# Fitting a nanobody to a DUF4351 domain-containing protein

The nanobody covered a mostly helical surface on a DUF4351 domain-containing protein from Okeania sp. KiyG1. Leucines and an isoleucine formed a hydrophobic patch there, accompanied by asparagines, a threonine, a phenylalanine and several charged side chains.

Target sequence, possibly a single domain of the protein: MEFLSTIEELAIERGQKIGQEIGQEIGAKANCRQNILDLLEKRFNSLPETLIKAINEINDLALLKRLLLETITVNSVAEFEELIKDDSFREN

Starting nanobody: DVQLQESGGGLVQAGGSLRLSCAASGSIPRPLLRGWWRQAPGKEREFVARIYDYSDTYLADSVKGRFTISIDSAENTLALQMNRLKPEDTAVYYCFALAGSSYWGQGTQVTVSS

Backbone model:
């Protein structure tokens, strides 16, 4: 019969919580990227492969959330691409 | 799987009014950003208006002062009141929603005759 000490049980629970938090952030980024791509494609039909790659390479969740809101109001794919390259937009 | 459906489109004379509605086939979580795009023949889908939750609104310059976006809280339906319509407002109007996932409708035709 094997048992876990109270310290071992707390360490396991802590590791599971940390793993859950990491997975939630990875999932949030992936979801945000997918929504950006879906909305841009819905509005503009096709996207340059370079833009798709650039969006998929963004790992800053706050930036992804700002870009997601911009997919609704930009007037063109080119305007959206300029936002991705804008150092001032990226820093906030 | 949630679907959005627009209604209220049709043919109207210039200077007239129409009210579009958008309903969801299921629950969409909050916070919820909702709005309207439109597409005239041969054009890209143009931003018209969006509302965050119930009160934070933003409208495109081309429709500001003529269109109003709102939520009917009793029925939780998105509405676009379009007044003083012009022929250049002729388009297919699409509703969209953004909350965790993105949703959009099939569109409703608005035709404004001179």
């Amino acid at each position: 019969m094997e048992f876990l000490s109270t310290i071992e049980e707390l360490a396991i629970e802590r590791g599971q919580k940390i793993g859950q938090e990491i997975g939630q952030e990875i999932g949030a980024k992936a979801n945000c990227r997918q929504n950006i791509l879906d909305l841009l494609e819905k509005r503009f039909n096709s996207l340059p492969e370079t833009l798709i790659k650039a969006i998929n390479e963004i790992n800053d969740l706050a930036l992804l959330k700002r870009l997601l809101l911009e997919t609704i109001t930009v007037n063109s794919v080119a305007e959206f691409e300029e936002l991705i390259k804008d150092d001032s937009f990226r820093e906030n | 799987d949630v679907q959005l459906q627009e209604s209220g489109g049709g043919l109207v004379q210039a200077g007239g009014s129409l009210r579009l509605s958008c309903a969801a086939s299921g629950s969409i979580p909050r916070p919820l950003l909702r709005g309207w795009w439109r597409q005239a023949p041969g054009k890209e889908r143009e931003f018209v208006a969006r509302i965050y939750d119930y009160s934070d609104t933003y409208l495109a310059d081309s429709v500001k002062g003529r269109f109003t976006i709102s939520i009917d809280s009793a029925e939780n339906t998105l509405a676009l009141q379009m007044n003083r319509l012009k022929p250049e407002d002729t388009a297919v109007y699409y509703c969209f929603a953004l909350a965790g996932s993105s949703y959009w409708g099939q569109g409703t035709q608005v035709t404004v005759s001179s």

Residues are numbered sequentially along each chain, not by an antibody scheme, and belong to the nanobody unless assigned to the target. Every structure and every effect on binding was computed rather than measured. Each candidate was made from and compared with the best design so far, called the parent.

## Gly100Arg and Ser102Ala

In CDR3, the backbone of Gly100 hydrogen-bonded to target Asn31 and Asn35. Ser102 bonded to the same Asn35 through backbone and side chain, and lay against target Leu39.

Predicted binding was essentially unchanged, and the parent was kept. Arg100 preserved the backbone bonds, while Ala102 retained only the leucine contact, suggesting that the serine's bonds were dispensable.

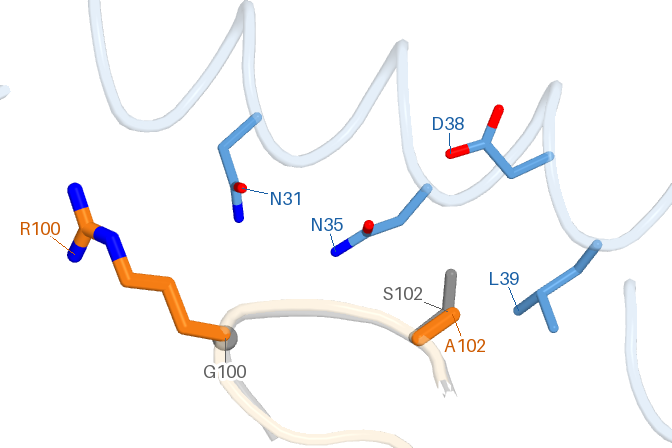
Gly100Arg and Ser102Ala, with old side chains in gray, new ones in orange, and target Asn31, Asn35, Asp38 and Leu39 in blue. In every panel, a dashed line is a polar contact in that particular model; a bond that most other predictions lack is treated as absent in the text.

## Ala99Gly and Ser101Gly

Ala99 had no stable contact with the target, and Ser101 only grazed target Asn31 and Asn35.

The pair brought a large predicted loss and was dropped. The nanobody could not be placed reliably. A run of glycines may have made CDR3 too flexible.

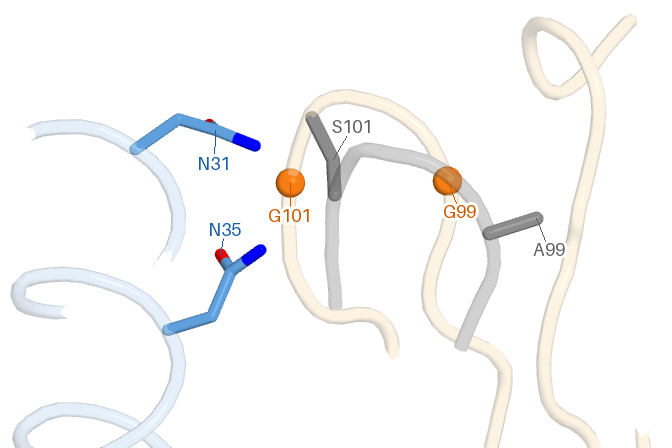
Ala99Gly and Ser101Gly near target Asn31 and Asn35.

## Phe96Leu, Gly100Glu and Ser101Ala

Phe96 rested on target Ile72, while Gly100 bonded to target Asn31 and Asn35 and Ser101 brushed them.

This candidate came out far behind in the prediction, with no dependable binding geometry. Losing the aromatic ring was one plausible cause, but the mutations were not separated.

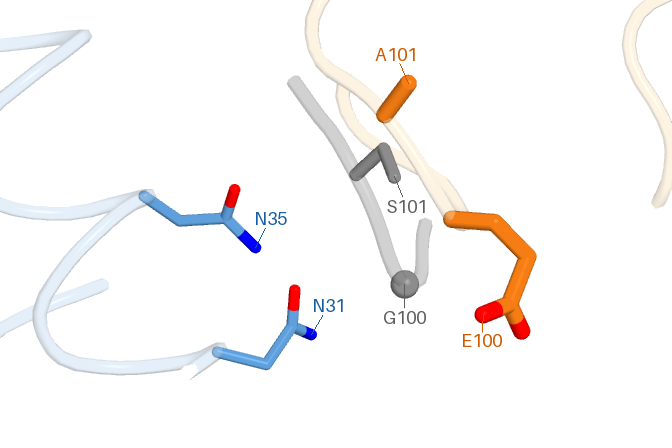
Gly100Glu and Ser101Ala with target Asn31 and Asn35.

## Leu33Val, Leu98Val and Ser102Ala

Leu33 in CDR1 touched target Ile72, and Leu98 in CDR3 spanned target Leu39, Leu68 and Ile72. Ser102 met target Asn35 and Leu39.

Predicted binding improved, and this candidate became the parent. Val33 reached target Leu69 as well as Ile72, while Val98 and Ala102 touched only target Leu39. Target Ile72 gained Arg50 as a packing partner and lost Trp37. Smaller side chains may have let the surfaces settle together differently, though no single mutation could be credited.

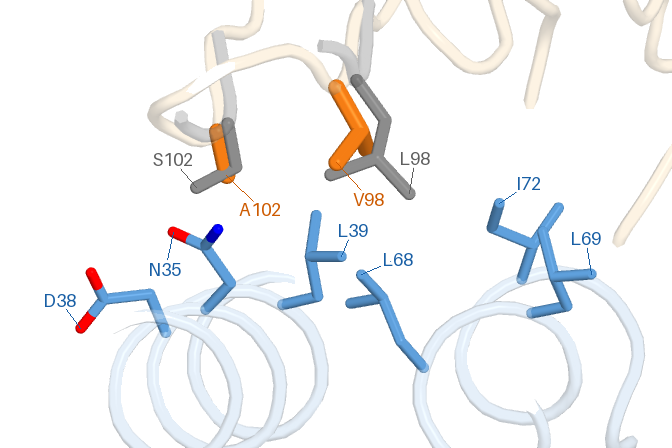
Leu98Val and Ser102Ala among target Asn35, Leu39, Leu68 and Ile72.

## Phe96Trp and Val98Ser

Phe96 and Val98 made hydrophobic contacts with target Ile72 and Leu39, respectively.

The candidate was expected to be a much weaker binder, and its placement was uncertain. Tryptophan may have been too bulky, serine too polar for this patch, or both.

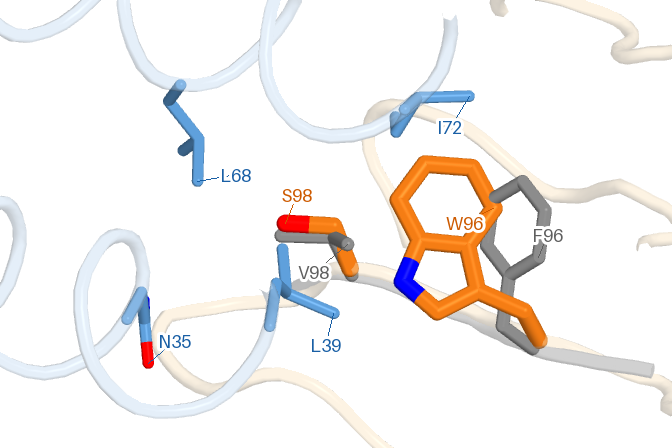
Phe96Trp and Val98Ser laid onto the parent's pose, with target Asn35, Leu39, Leu68 and Ile72.

## Val33Phe and Gly100Ser

Val33 sat against target Leu69 and Ile72, and Gly100 made backbone bonds to target Asn31 and Asn35.

Predicted binding was reduced. The nanobody shifted, neither new residue held a lasting contact, and Arg50 left target Ile72. The phenyl ring may not have fitted where valine had, although the serine could also have disturbed CDR3.

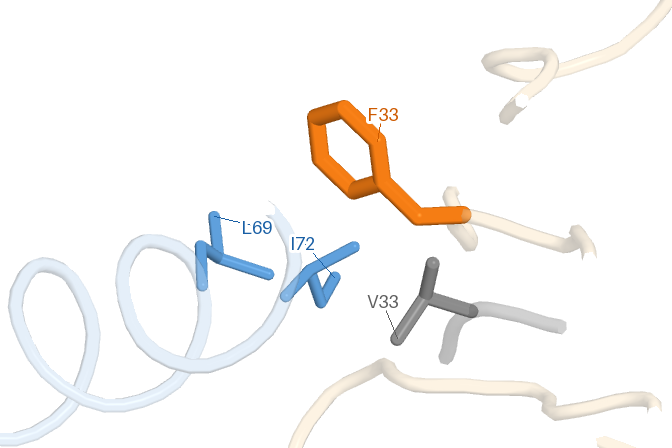
Val33Phe beside target Leu69 and Ile72.

## Ser101Gly

Ser101 made only glancing contact with target Asn35.

The mutation was predicted to be harmless, but was not carried forward. Glycine skimmed the same asparagine, and Val98 lost its contact with target Leu39. This tolerance cast suspicion on Ala99Gly, or the combination, in the earlier glycine pair, although the parent differed.

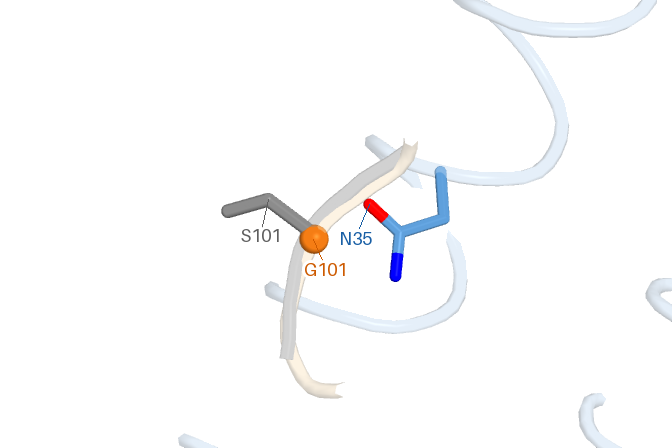
Ser101Gly next to target Asn35.

## Phe96Tyr

The ring of Phe96 lay on target Ile72, and tyrosine added just a hydroxyl group to it.

That alone was predicted to be very harmful. No trustworthy arrangement of the complex emerged. The site probably lacked either room or a hydrogen-bonding partner for the hydroxyl. A close fit around phenylalanine would also agree with the leucine and tryptophan candidates.

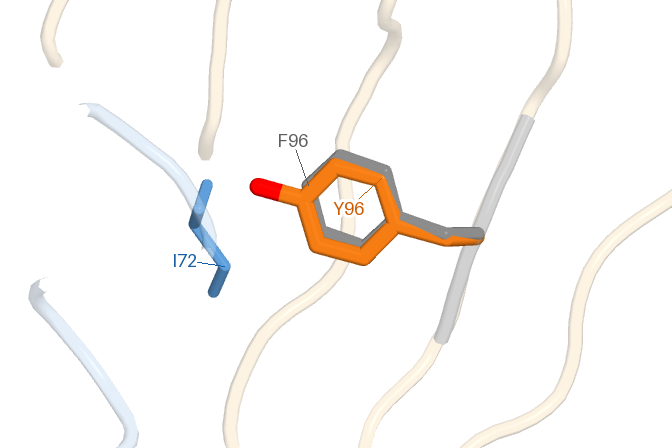
Phe96Tyr superimposed on the parent's pose, with target Ile72.

## Leu32Phe and Ala102Gly

Leu32 in CDR1 lightly touched target Leu68 and Leu69, while Ala102 pressed against target Leu39.

The result was a large predicted loss. Phe32 found no steady partner, and Gly102 scarcely reached target Leu39. Val98 gained contact with target Ile72, but Arg50 lost it, and Gly100 lost its bond to target Asn31. Either the added ring or the missing methyl group could have unsettled the interface.

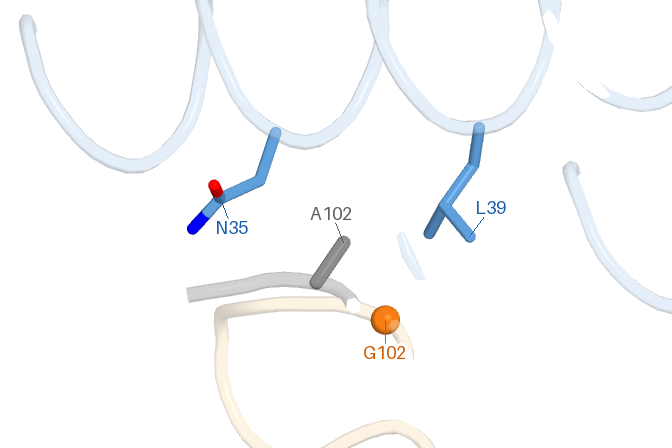
Ala102Gly with target Asn35 and Leu39.

## Tyr58Lys

Tyr58 in CDR2 leaned on target Thr73.

Lysine came out ahead in the prediction and entered the parent. It made only faint contact with that threonine, so direct contacts did not explain the gain. A flexible, charged side chain may suit this position better than a ring.

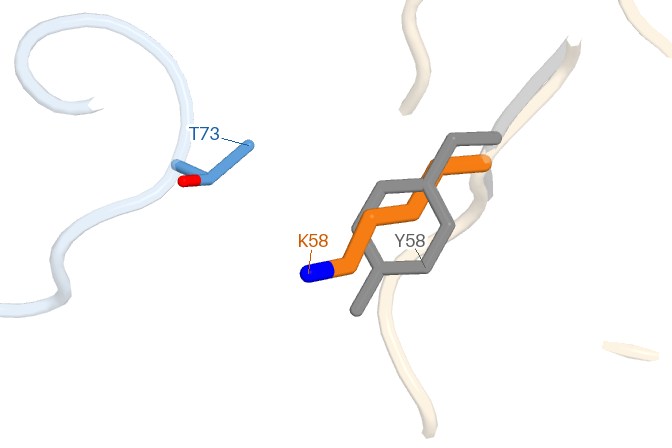
Tyr58Lys beside target Thr73.

## Leu32Ile, Phe96Tyr and Val98Gly

Leu32 grazed target Leu69, Phe96 covered target Ile72, and Val98 touched target Leu39.

Predicted binding was greatly reduced, and the complex could not be modelled with confidence. Phe96Tyr had done the same alone, so little could be inferred about the other mutations.

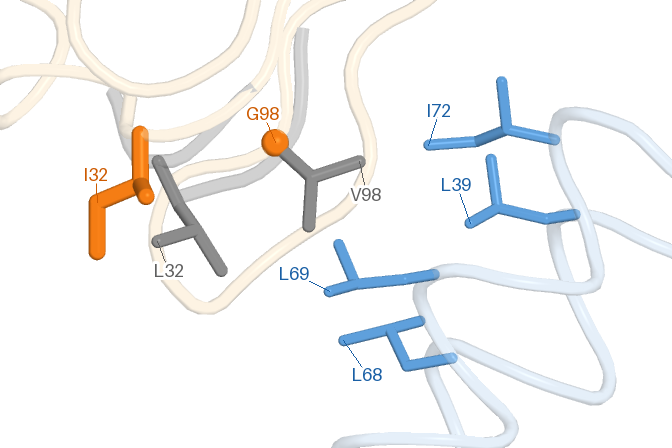
Leu32Ile and Val98Gly laid onto the parent's pose, with target Leu39, Leu68, Leu69 and Ile72.

## Arg50His

Arg50 in CDR2 lay against target Ile72.

The histidine candidate was expected to be a weaker binder. His50 still touched the isoleucine, and Lys58 now packed against target Thr73, so the contacts offered no clear explanation. Arginine's reach or charge may have mattered.

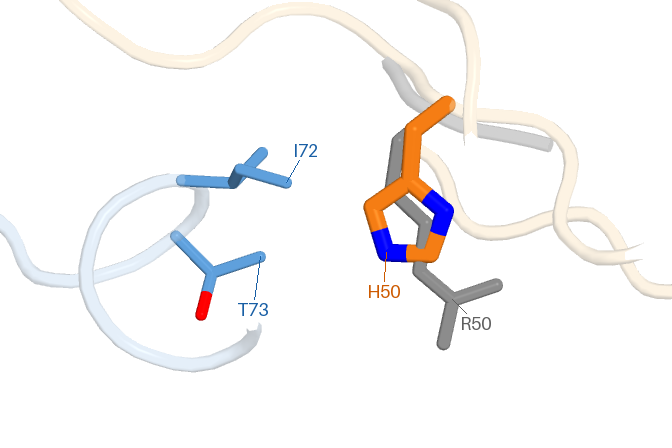
Arg50His near target Ile72 and Thr73.

## Gly100Arg, Ser101Gly and Ala102Ser

Gly100 bonded to target Asn31 and Asn35, Ser101 brushed the latter, and Ala102 met target Leu39.

The candidate came out about level in the prediction, and the parent stayed. Arg100 kept the backbone bonds and Gly101 the light contact. Ser102 held target Leu39 and added a hydrogen bond to target Asn35. Such a bond may bring little when it merely replaces bonds to water.

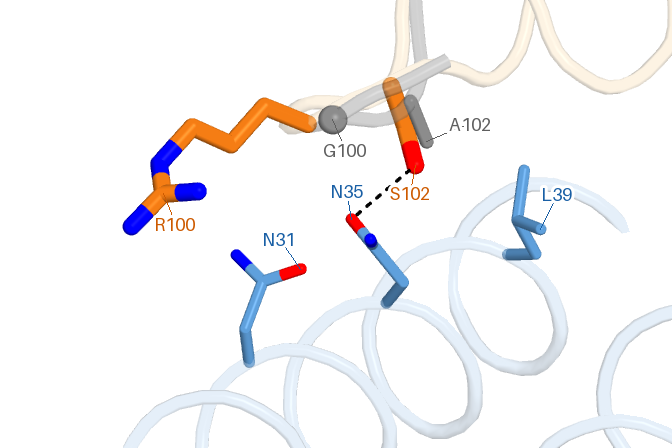
Gly100Arg and Ala102Ser with target Asn31, Asn35 and Leu39.

## Val33Trp and Val98Met

Val33 contacted target Leu69 and Ile72, and Val98 contacted target Leu39.

Enlarging both was predicted to be strongly harmful. Trp33 kept only target Leu69, while Met98 moved onto target Leu68, Leu69 and Ile72. Framework Arg45 lost its hydrogen bond to the backbone of target Lys42. The extra bulk may have pried the framework away despite the new hydrophobic contacts.

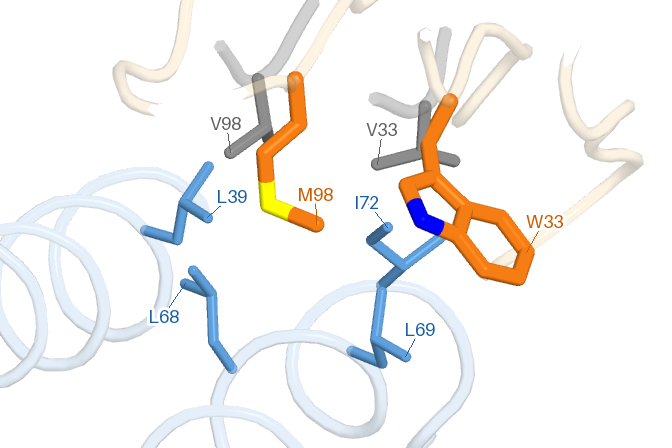
Val33Trp and Val98Met among target Leu39, Leu68, Leu69 and Ile72.

## Ser101Thr

Ser101 lay just within reach of target Asn35.

There was no clear predicted gain or loss, and serine was retained. Threonine touched the asparagine just as lightly, consistent with a side chain that contributed little.

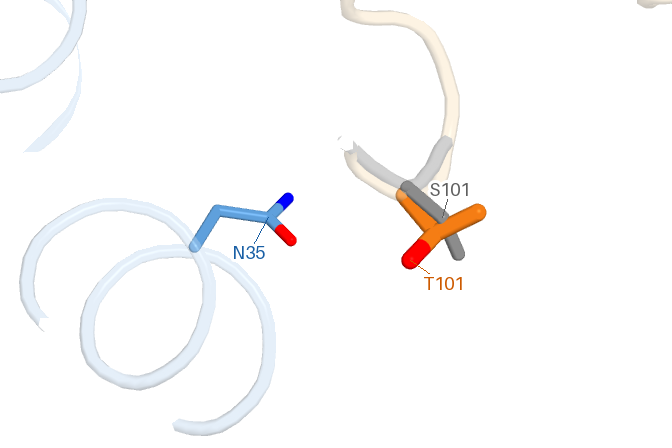
Ser101Thr next to target Asn35.

## Pro29Ser and Tyr54Gln

Neither Pro29 in CDR1 nor Tyr54 in CDR2 was in sustained contact with the target.

Together the mutations were predicted to be helpful, and both were kept. The new residues made no steady contact either, leaving the gain unexplained. An indirect effect on loop shape was possible.

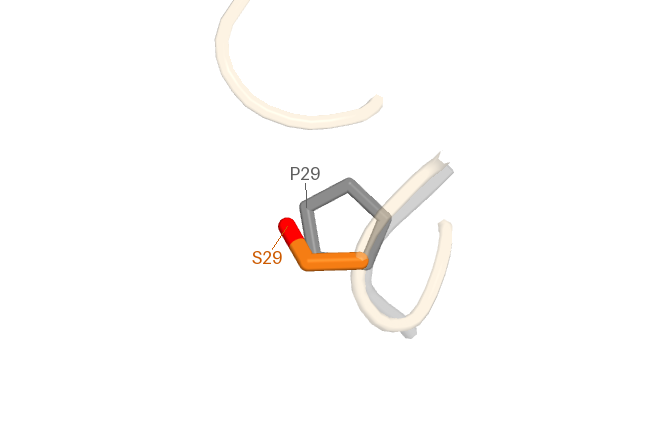
Pro29Ser, with no target residue near enough to be drawn.

## What this target wants from a binder

The best design combined Pro29Ser, Leu33Val, Tyr54Gln, Tyr58Lys, Leu98Val and Ser102Ala. It was expected to be a much stronger binder than the starting nanobody, although its interface was modelled with only moderate confidence.

Final nanobody: DVQLQESGGGLVQAGGSLRLSCAASGSISRPLVRGWWRQAPGKEREFVARIYDQSDTKLADSVKGRFTISIDSAENTLALQMNRLKPEDTAVYYCFAVAGSAYWGQGTQVTVSS

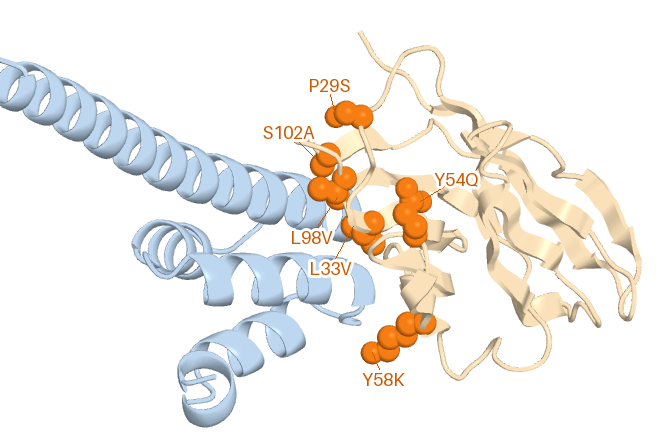
The final complex, with the target in pale blue, the nanobody in pale orange and side chains that differ from the start as orange spheres.

Framework residues, none of them mutated, carried much of the modelled interface. Trp37 and Trp104 covered target Leu39 and nearby charged residues, and Phe47 met target Ile72 and Thr73. Glu44 lay on target Phe44, and Arg45 hydrogen-bonded to target Lys42 and Arg43.

Around target Ile72, the predictions favored phenylalanine at nanobody position 96, arginine at 50 and a compact hydrophobic residue at 33, which shared target Leu69 with Tyr52. Valine at 98 belonged to a favorable combination, though it ended without a steady contact. Alanine or serine at 102 suited target Leu39. Position 100 bonded to the target's asparagines through its backbone and accepted glycine or arginine, while 101 accepted serine, glycine or threonine. Lys58 and the Ser29 and Gln54 pair were favored for reasons the contacts did not reveal.

The predictions argued most directly against Phe96Tyr and, less strongly, Arg50His. They also disfavored combinations that put aromatic bulk at 32 or 33, or glycine at 98, 99 or 102.